The target is an HTH LytTR-type domain-containing protein from Bacteroidota. Its site is a patch of beta strands and an adjoining loop, and our binder is a nanobody.

Target sequence: MDNFLNIQKPNIENGLISVRLNGRINFIKTSDLILLNSDLNYTEMHLVGGKKIVSSRTLLLFEGALKPDQNFIRANRSQLINVNHIQNLIFSQKSKRILLSNGEIIAVSRRKFPMVENHLKSTRL

Starting nanobody: QVQLQESGGGLVQAGGSLRLSCAASGRTFSIDAIGWFRQAPGKEREFVATVILEEGIKVYADFVKGRFTLSRDNAKNMVYLQMNSLKPEDTAVYYCGASQYIDSVHVPTGYDYWGQGTQVTVSS

The two are predicted to dock like this:
Amino acid sequence: MDNFLNIQKPNIENGLISVRLNGRINFIKTSDLILLNSDLNYTEMHLVGGKKIVSSRTLLLFEGALKPDQNFIRANRSQLINVNHIQNLIFSQKSKRILLSNGEIIAVSRRKFPMVENHLKSTRL
Amino acid sequence: QVQLQESGGGLVQAGGSLRLSCAASGRTFSIDAIGWFRQAPGKEREFVATVILEEGIKVYADFVKGRFTLSRDNAKNMVYLQMNSLKPEDTAVYYCGASQYIDSVHVPTGYDYWGQGTQVTVSS
């Protein structure tokens, strides 16, 4: 059995990410994840329905665990986004931002913005 | 410093229309977004609609769905909320809010400045 319950770091299998919260393993659908925020040593996960979950694991660990899903992009130093929750790209000559399905607006670094655009183009057909 | 003033509220019968205005003054060049919220007695302030000014992106709450429309006059620093097909459930004090750097359109904490509000009352 692949170790879906590995408590050392977040782990993904079959569209679920396992996360240790308050001494228990919780399973979260990756499709329900809108945004993950770094808050010092913690990661705040923003889910559909206005739900928020705080993990003691770093954003870097979540980024690594979510990489196989291919729908998660590190938008900037502190935020990892699910591209399936992007409602609008907000851009002008001076501003690159993303509006998410929960109404949050986040900045995308100049380096990462082409990756976000390309990913959206590859999934829009 | 930014000052906001709402106007256009009043009493209207169900099915009627009103146009609310939000006038912005002061250091308005720093404003990223202007939005509308409403508060009925005994309830929390509820998101209605927001425009992100430079890009012209308009975001509406689900309950609005075609009944309310944002528009604006950049020369006058005015944002308008046209409210059609009004229902008694729309009765509330309507507030406009402004944000210098909008990071969340749906919650009041995303907005830095607020007007005093304008009463909308929809009778059956």

Numbering runs sequentially along each chain, with no antibody scheme. All structures and outcomes here are computed predictions, with no measurements behind them.

At the start, the binder's CDR3 pairs backbone to backbone with target Gly103 and Ile105, CDR2 rests on target Asn88 and Ile90, and Asp32 in CDR1 forms a salt bridge with target Arg97. Every swap is in the binder, and each variant is compared with the parent sequence, the best design so far.

Does Gln100Leu with Tyr101Phe compromise binding relative to the parent sequence?

Prediction: No, it's an improvement, and both swaps carry forward. Position 100 has no lasting target contact either way, while the ring at 101 loses its hydroxyl and goes from resting on target Arg97 to grazing it. These contacts don't explain the gain.

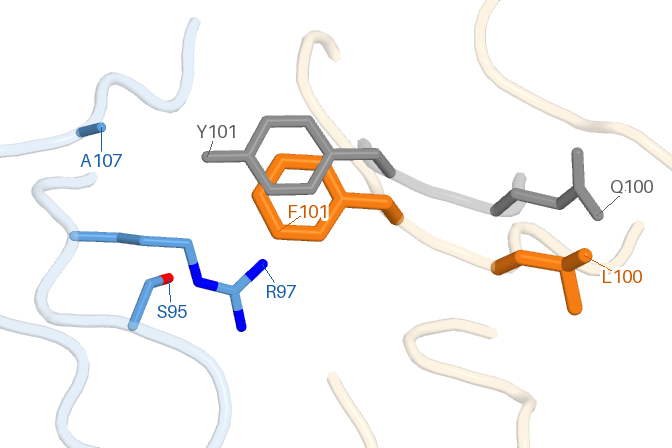
Tyr101Phe and Gln100Leu, with old side chains in gray, new ones in orange, and target Ser95, Arg97 and Ala107 in blue. Each close-up shows one of several predicted models, with close polar atoms joined by dashes; some don't hold up in repeat predictions, and the text doesn't count them.

What's the effect of Asp32Asn, Leu100Phe and Val105Arg on binding?

Prediction: Negative, so the parent sequence stays. No reliable bound structure emerges. Asparagine lacks the charge that pairs with target Arg97, and arginine adds bulk where valine lies against target Gly103; either could be responsible.

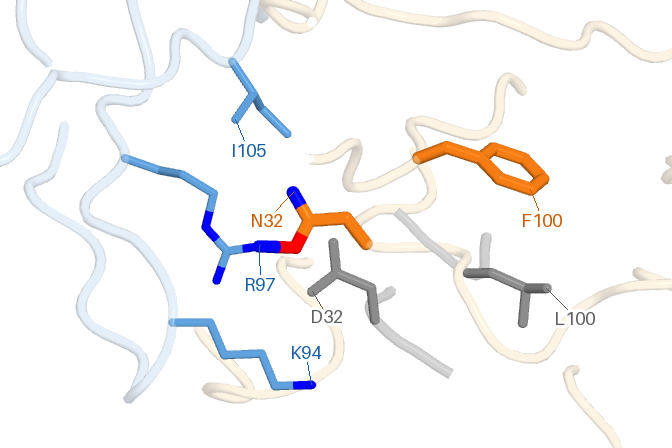
Asp32Asn and Leu100Phe with target Lys94, Arg97 and Ile105.

Could Asp103Lys alone give the binder a tighter hold?

Prediction: Yes, a tighter hold, and the swap is kept. This CDR3 position retains its backbone hydrogen bond to target Ile105, and binder Ser104 gains a hydrogen bond to target Glu104. A positive side chain plausibly suits that acidic neighborhood better than a negative one.

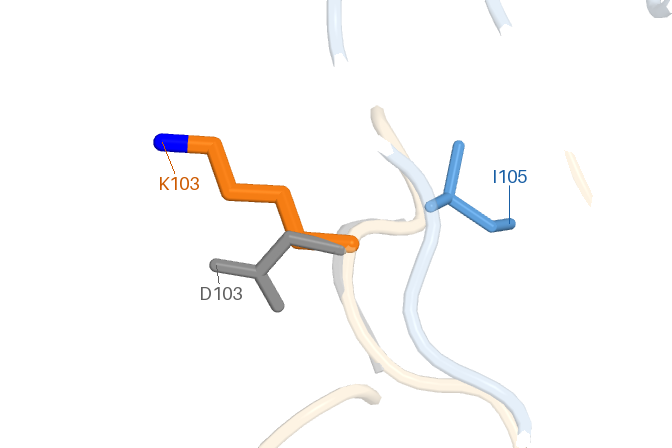
Asp103Lys with target Ile105.

Which way, if any, does binding move with Ile34Val, Glu54Ile and His106Pro?

Prediction: Upward, and all three join the parent sequence. In CDR2, Ile54 settles against target Ser92, which glutamate only brushes. Pro106 keeps histidine's contact with target Gly103 but gives up those with Asn102, and position 34 stays off the interface. Binder Glu55 also gains a hydrogen bond to the target's Ser92 backbone, and Phe101 meets target Gln93. No single swap can claim the credit.

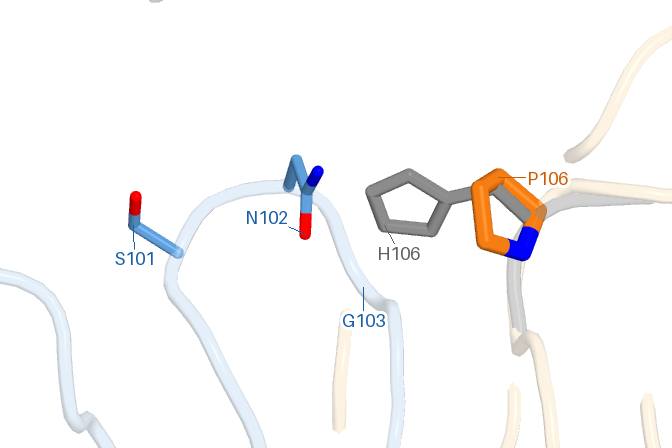
His106Pro with target Ser101, Asn102 and Gly103.

With Ile54Lys, Phe101Asp and Ile102Tyr, would the binder hold on more firmly?

Prediction: No, far less firmly. The variant cannot be placed with confidence. In the parent sequence these hydrophobic residues touch target Ser92, Gln93, Arg97 and Ile105, so disturbed packing is a possible cause, though we can't say where.

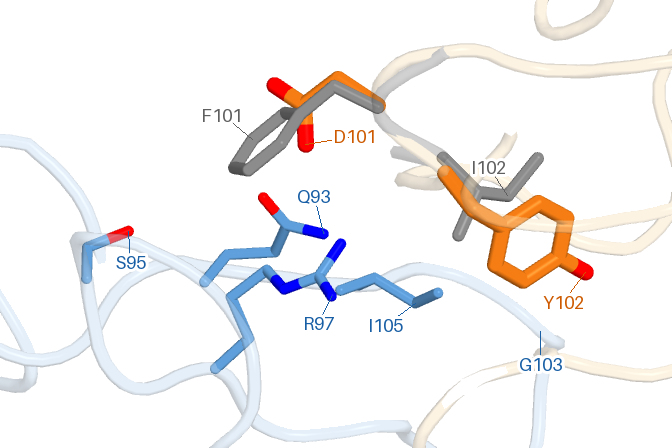
Ile102Tyr and Phe101Asp laid onto the parent's pose, with target Gln93, Arg97 and Ile105.

Do Ile102Val, Ser104Asn and Val105Ala compromise binding?

Prediction: Yes, severely, and no convincing complex forms. Binder Ile102 and Val105 lie against target Ile105 and Gly103, and shortening both may leave that surface poorly covered. The swap at 104, beside target Glu104, could also contribute.

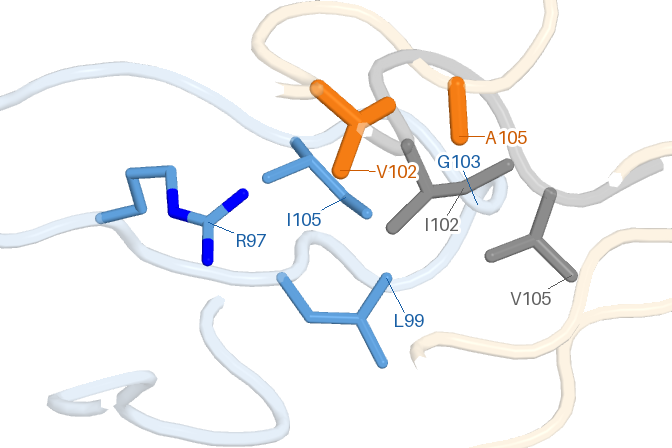
Ile102Val and Val105Ala with target Leu99, Gly103 and Ile105.

What do Ile57Val and Pro106Glu do to binding?

Prediction: The effect is strongly negative, with the binding geometry left uncertain. Valine offers target Asn88 and Ile90 one carbon fewer, while glutamate replaces a rigid ring beside target Gly103 with a flexible, charged chain. Either might loosen the fit.

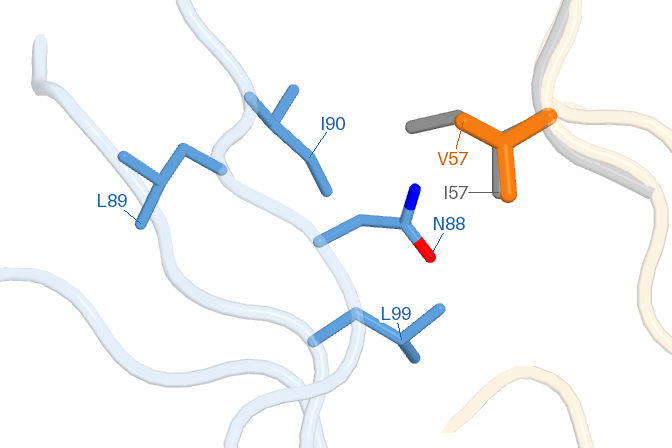
Ile57Val laid onto the parent's pose, with target Asn88, Ile90 and Leu99.

Could Val105Leu and Pro106Thr tighten the hold?

Prediction: No, the hold is much looser, and there is no dependable structure to inspect. Both original residues sit against target Gly103. Perhaps leucine's shape fits poorly there, or CDR3 misses proline's stiffness.

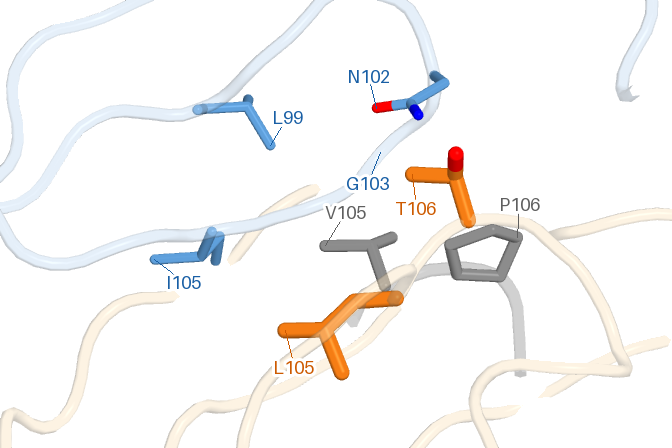
Val105Leu and Pro106Thr with target Asn102, Gly103 and Ile105.

For Ile52Arg, Val59Gln and Phe101Asp, what is the direction of any change in binding?

Prediction: Steeply downward, with no trustworthy placement. Binder Ile52 skims target Ile90 and Ile105, and Val59 skims target Leu99, so long polar replacements may suit this greasy patch badly. The part played by removing Phe101 from target Gln93 and Arg97 can't be separated out.

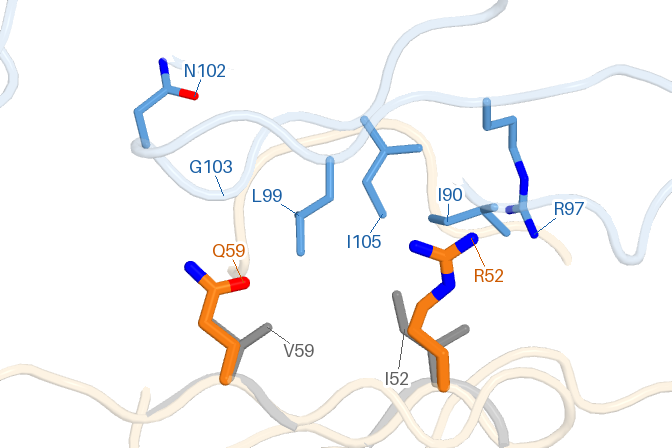
Ile52Arg and Val59Gln laid onto the parent's pose, with target Ile90, Leu99 and Ile105.

Would a binder carrying Lys103Leu and Val105Gln grip more firmly?

Prediction: No, much less firmly, and its position on the target is unresolved. These residues pair with the backbone of target Ile105 and Gly103. The new ones could in principle do the same, so the loss may trace to lysine's charge or valine's strand-favoring shape.

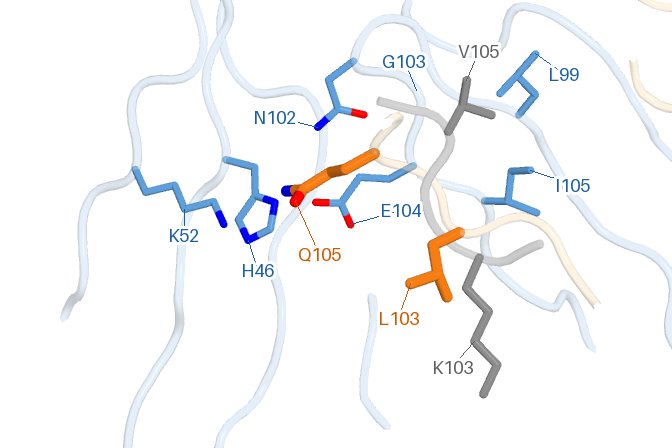
Lys103Leu and Val105Gln laid onto the parent's pose, with target Gly103, Glu104 and Ile105.

Is binding compromised by Glu55Thr, Ile57Leu and Val105Thr?

Prediction: Yes, badly, and no clear binding mode appears. Threonine is probably too short for Glu55's hydrogen bonds to target Phe91 and Ser92. Meanwhile, leucine changes the branching against target Asn88 and Ile90, and Thr105 trades a methyl for a hydroxyl near target Gly103.

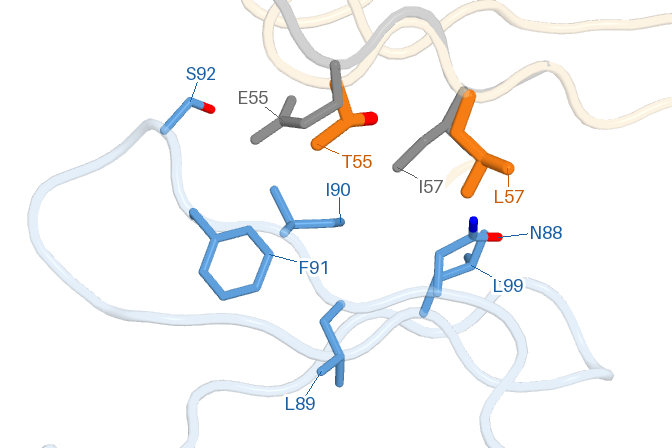
Glu55Thr and Ile57Leu laid onto the parent's pose, with target Asn88, Ile90, Phe91 and Ser92.

Briefly, what's the effect of Asp32Thr with Ser104Asp?

Prediction: Very negative, again without a credible complex. Threonine cannot form the salt bridge to target Arg97, and an aspartate at 104 may be repelled by target Glu104.

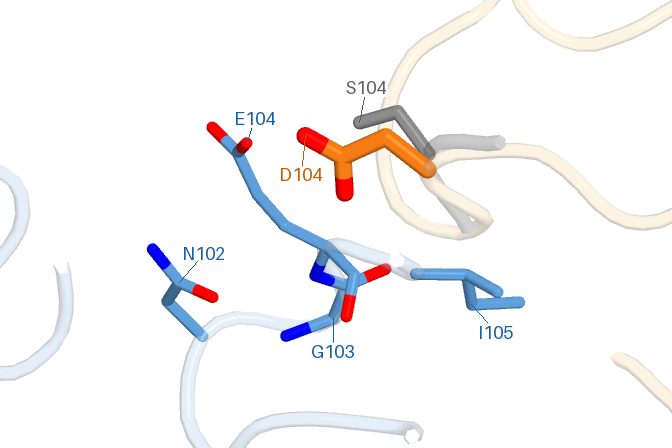
Ser104Asp laid onto the parent's pose, with target Gly103 and Glu104.

Could Phe101Asp, Val107Ala and Gly110Ser give a tighter hold?

Prediction: Yes, a tighter hold, and this becomes the parent sequence. Asp101 only grazes target Arg97, giving up the ring's packing there and on Gln93, while positions 107 and 110 have no steady contact. Binder Glu55 gains a salt bridge to target Arg97, and Val105 reaches target Ile105. These gains may outweigh the loss of Ile54's packing and Glu55's bonds to the target backbone. Since Asp101 is tolerated here, its companions become the likelier culprits in the earlier variants containing it.

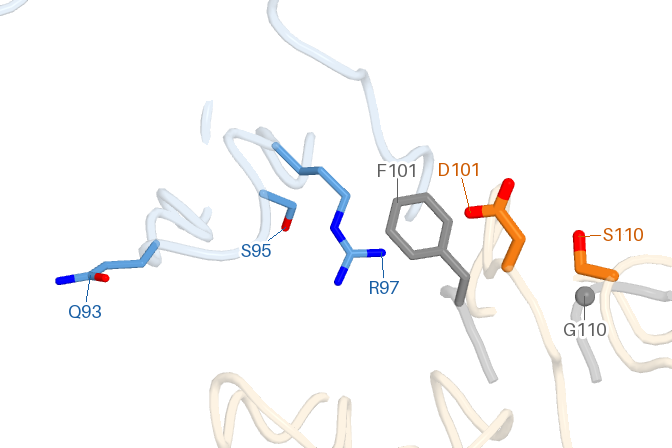
Phe101Asp and Gly110Ser with target Gln93, Ser95 and Arg97.

In which direction, if any, do Ile52Thr, Glu55Asp and Ser104Tyr shift binding?

Prediction: Sharply downward. Thr52 loses isoleucine's packing on target Ile90. Asp55 keeps the salt bridge but hydrogen-bonds to target Ser95 instead of Ser92, and Tyr104 leans on target Gly103 and Glu104 without serine's hydrogen bond. Binder Ile57 also trades target Asn88 for Ile105. Preserving charge, it seems, is not enough.

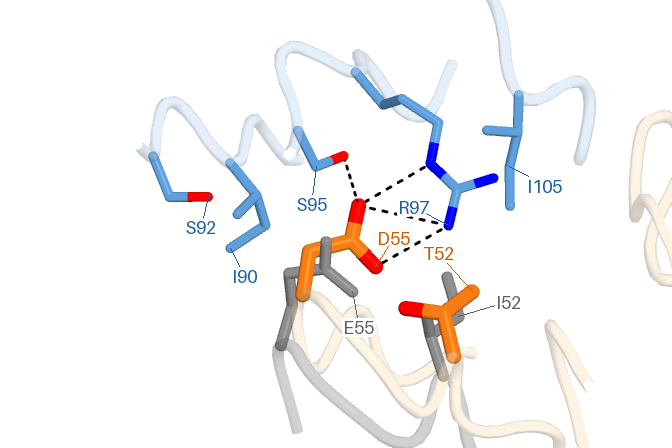
Glu55Asp and Ile52Thr with target Ile90, Ser92, Ser95 and Arg97.

Given Ile31Leu and Gly56Ser, would the binder hold on more firmly?

Prediction: No, about as firmly as before, so the parent sequence stays. Neither position steadily touches the target, before or after. Contacts shuffle elsewhere, with target Arg97 switching its salt bridge from binder Glu55 to Asp101, to little apparent effect.

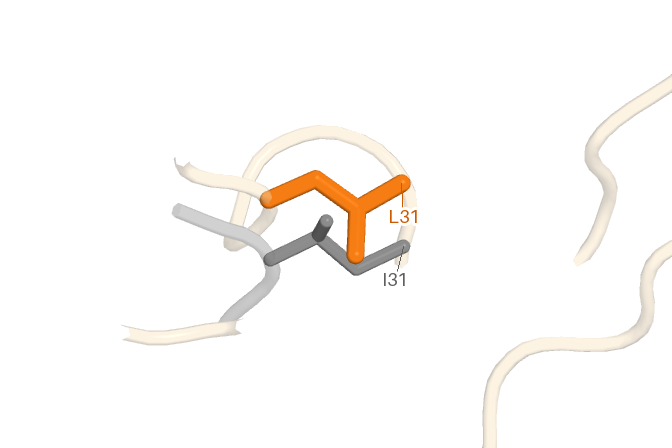
Ile31Leu, with no target residue near enough to draw.

Do Ile52Pro, Ile57Leu and Pro106Ile compromise binding?

Prediction: Yes, greatly. Leu57 still covers target Asn88 and Ile90, but Pro52 loses contact with Ile90, and Ile106 only brushes target Asn102 and Gly103. Binder Glu55's salt bridge and Ser104's hydrogen bond vanish too, suggesting that adding one proline and removing another unsettles both loops.

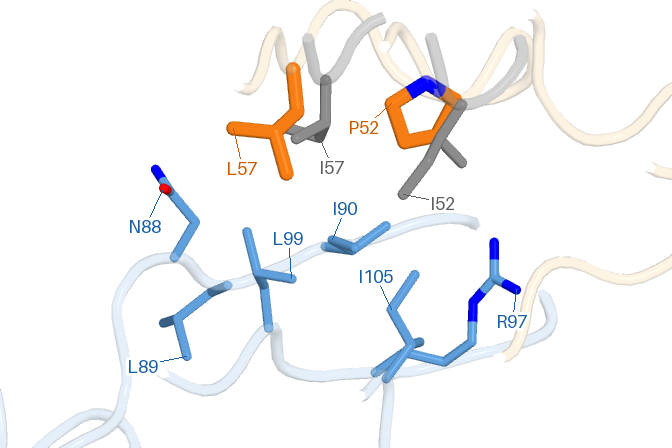
Ile57Leu and Ile52Pro with target Asn88, Ile90 and Arg97.

The best design overall carries Ile34Val, Glu54Ile, Gln100Leu, Tyr101Asp, Asp103Lys, His106Pro, Val107Ala and Gly110Ser. It is predicted to bind far better than the start, with a confidently modelled interface.

Final sequence: QVQLQESGGGLVQAGGSLRLSCAASGRTFSIDAVGWFRQAPGKEREFVATVILIEGIKVYADFVKGRFTLSRDNAKNMVYLQMNSLKPEDTAVYYCGASLDIKSVPAPTSYDYWGQGTQVTVSS

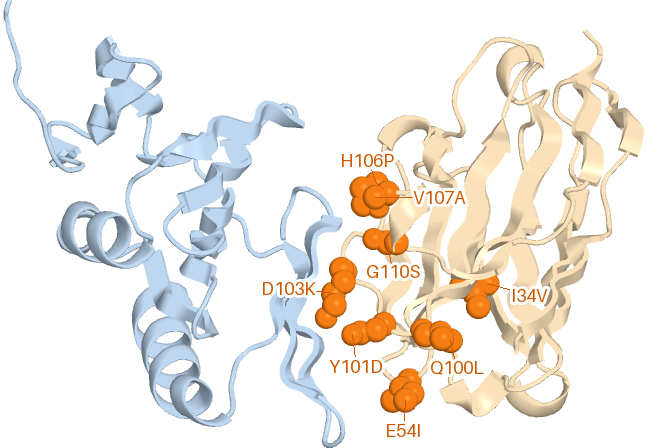
The final complex, with the target pale blue, the binder pale orange and side chains that differ from the start as orange spheres.

So what does this target want? The predictions favor a CDR3 whose residues 103 and 105 pair with the backbone of target Ile105 and Gly103. Along that binder stretch they favor hydrophobic Ile102 and Val105, a small Ser104 to hydrogen-bond with target Glu104, a rigid Pro106, and lysine over aspartate at 103, the only swap tested alone. They also favor acidic Asp32 and Glu55 facing target Arg97, with Ile52 and Ile57 covering target Ile90. Position 101 needs no aromatic ring.

The predictions argue against neutralizing binder Asp32, shortening Glu55, enlarging Ser104, or replacing the hydrophobic residues at 52, 57, 102, 105 and 106, even with close relatives. Those swaps all come in groups, so each individual warning remains an inference.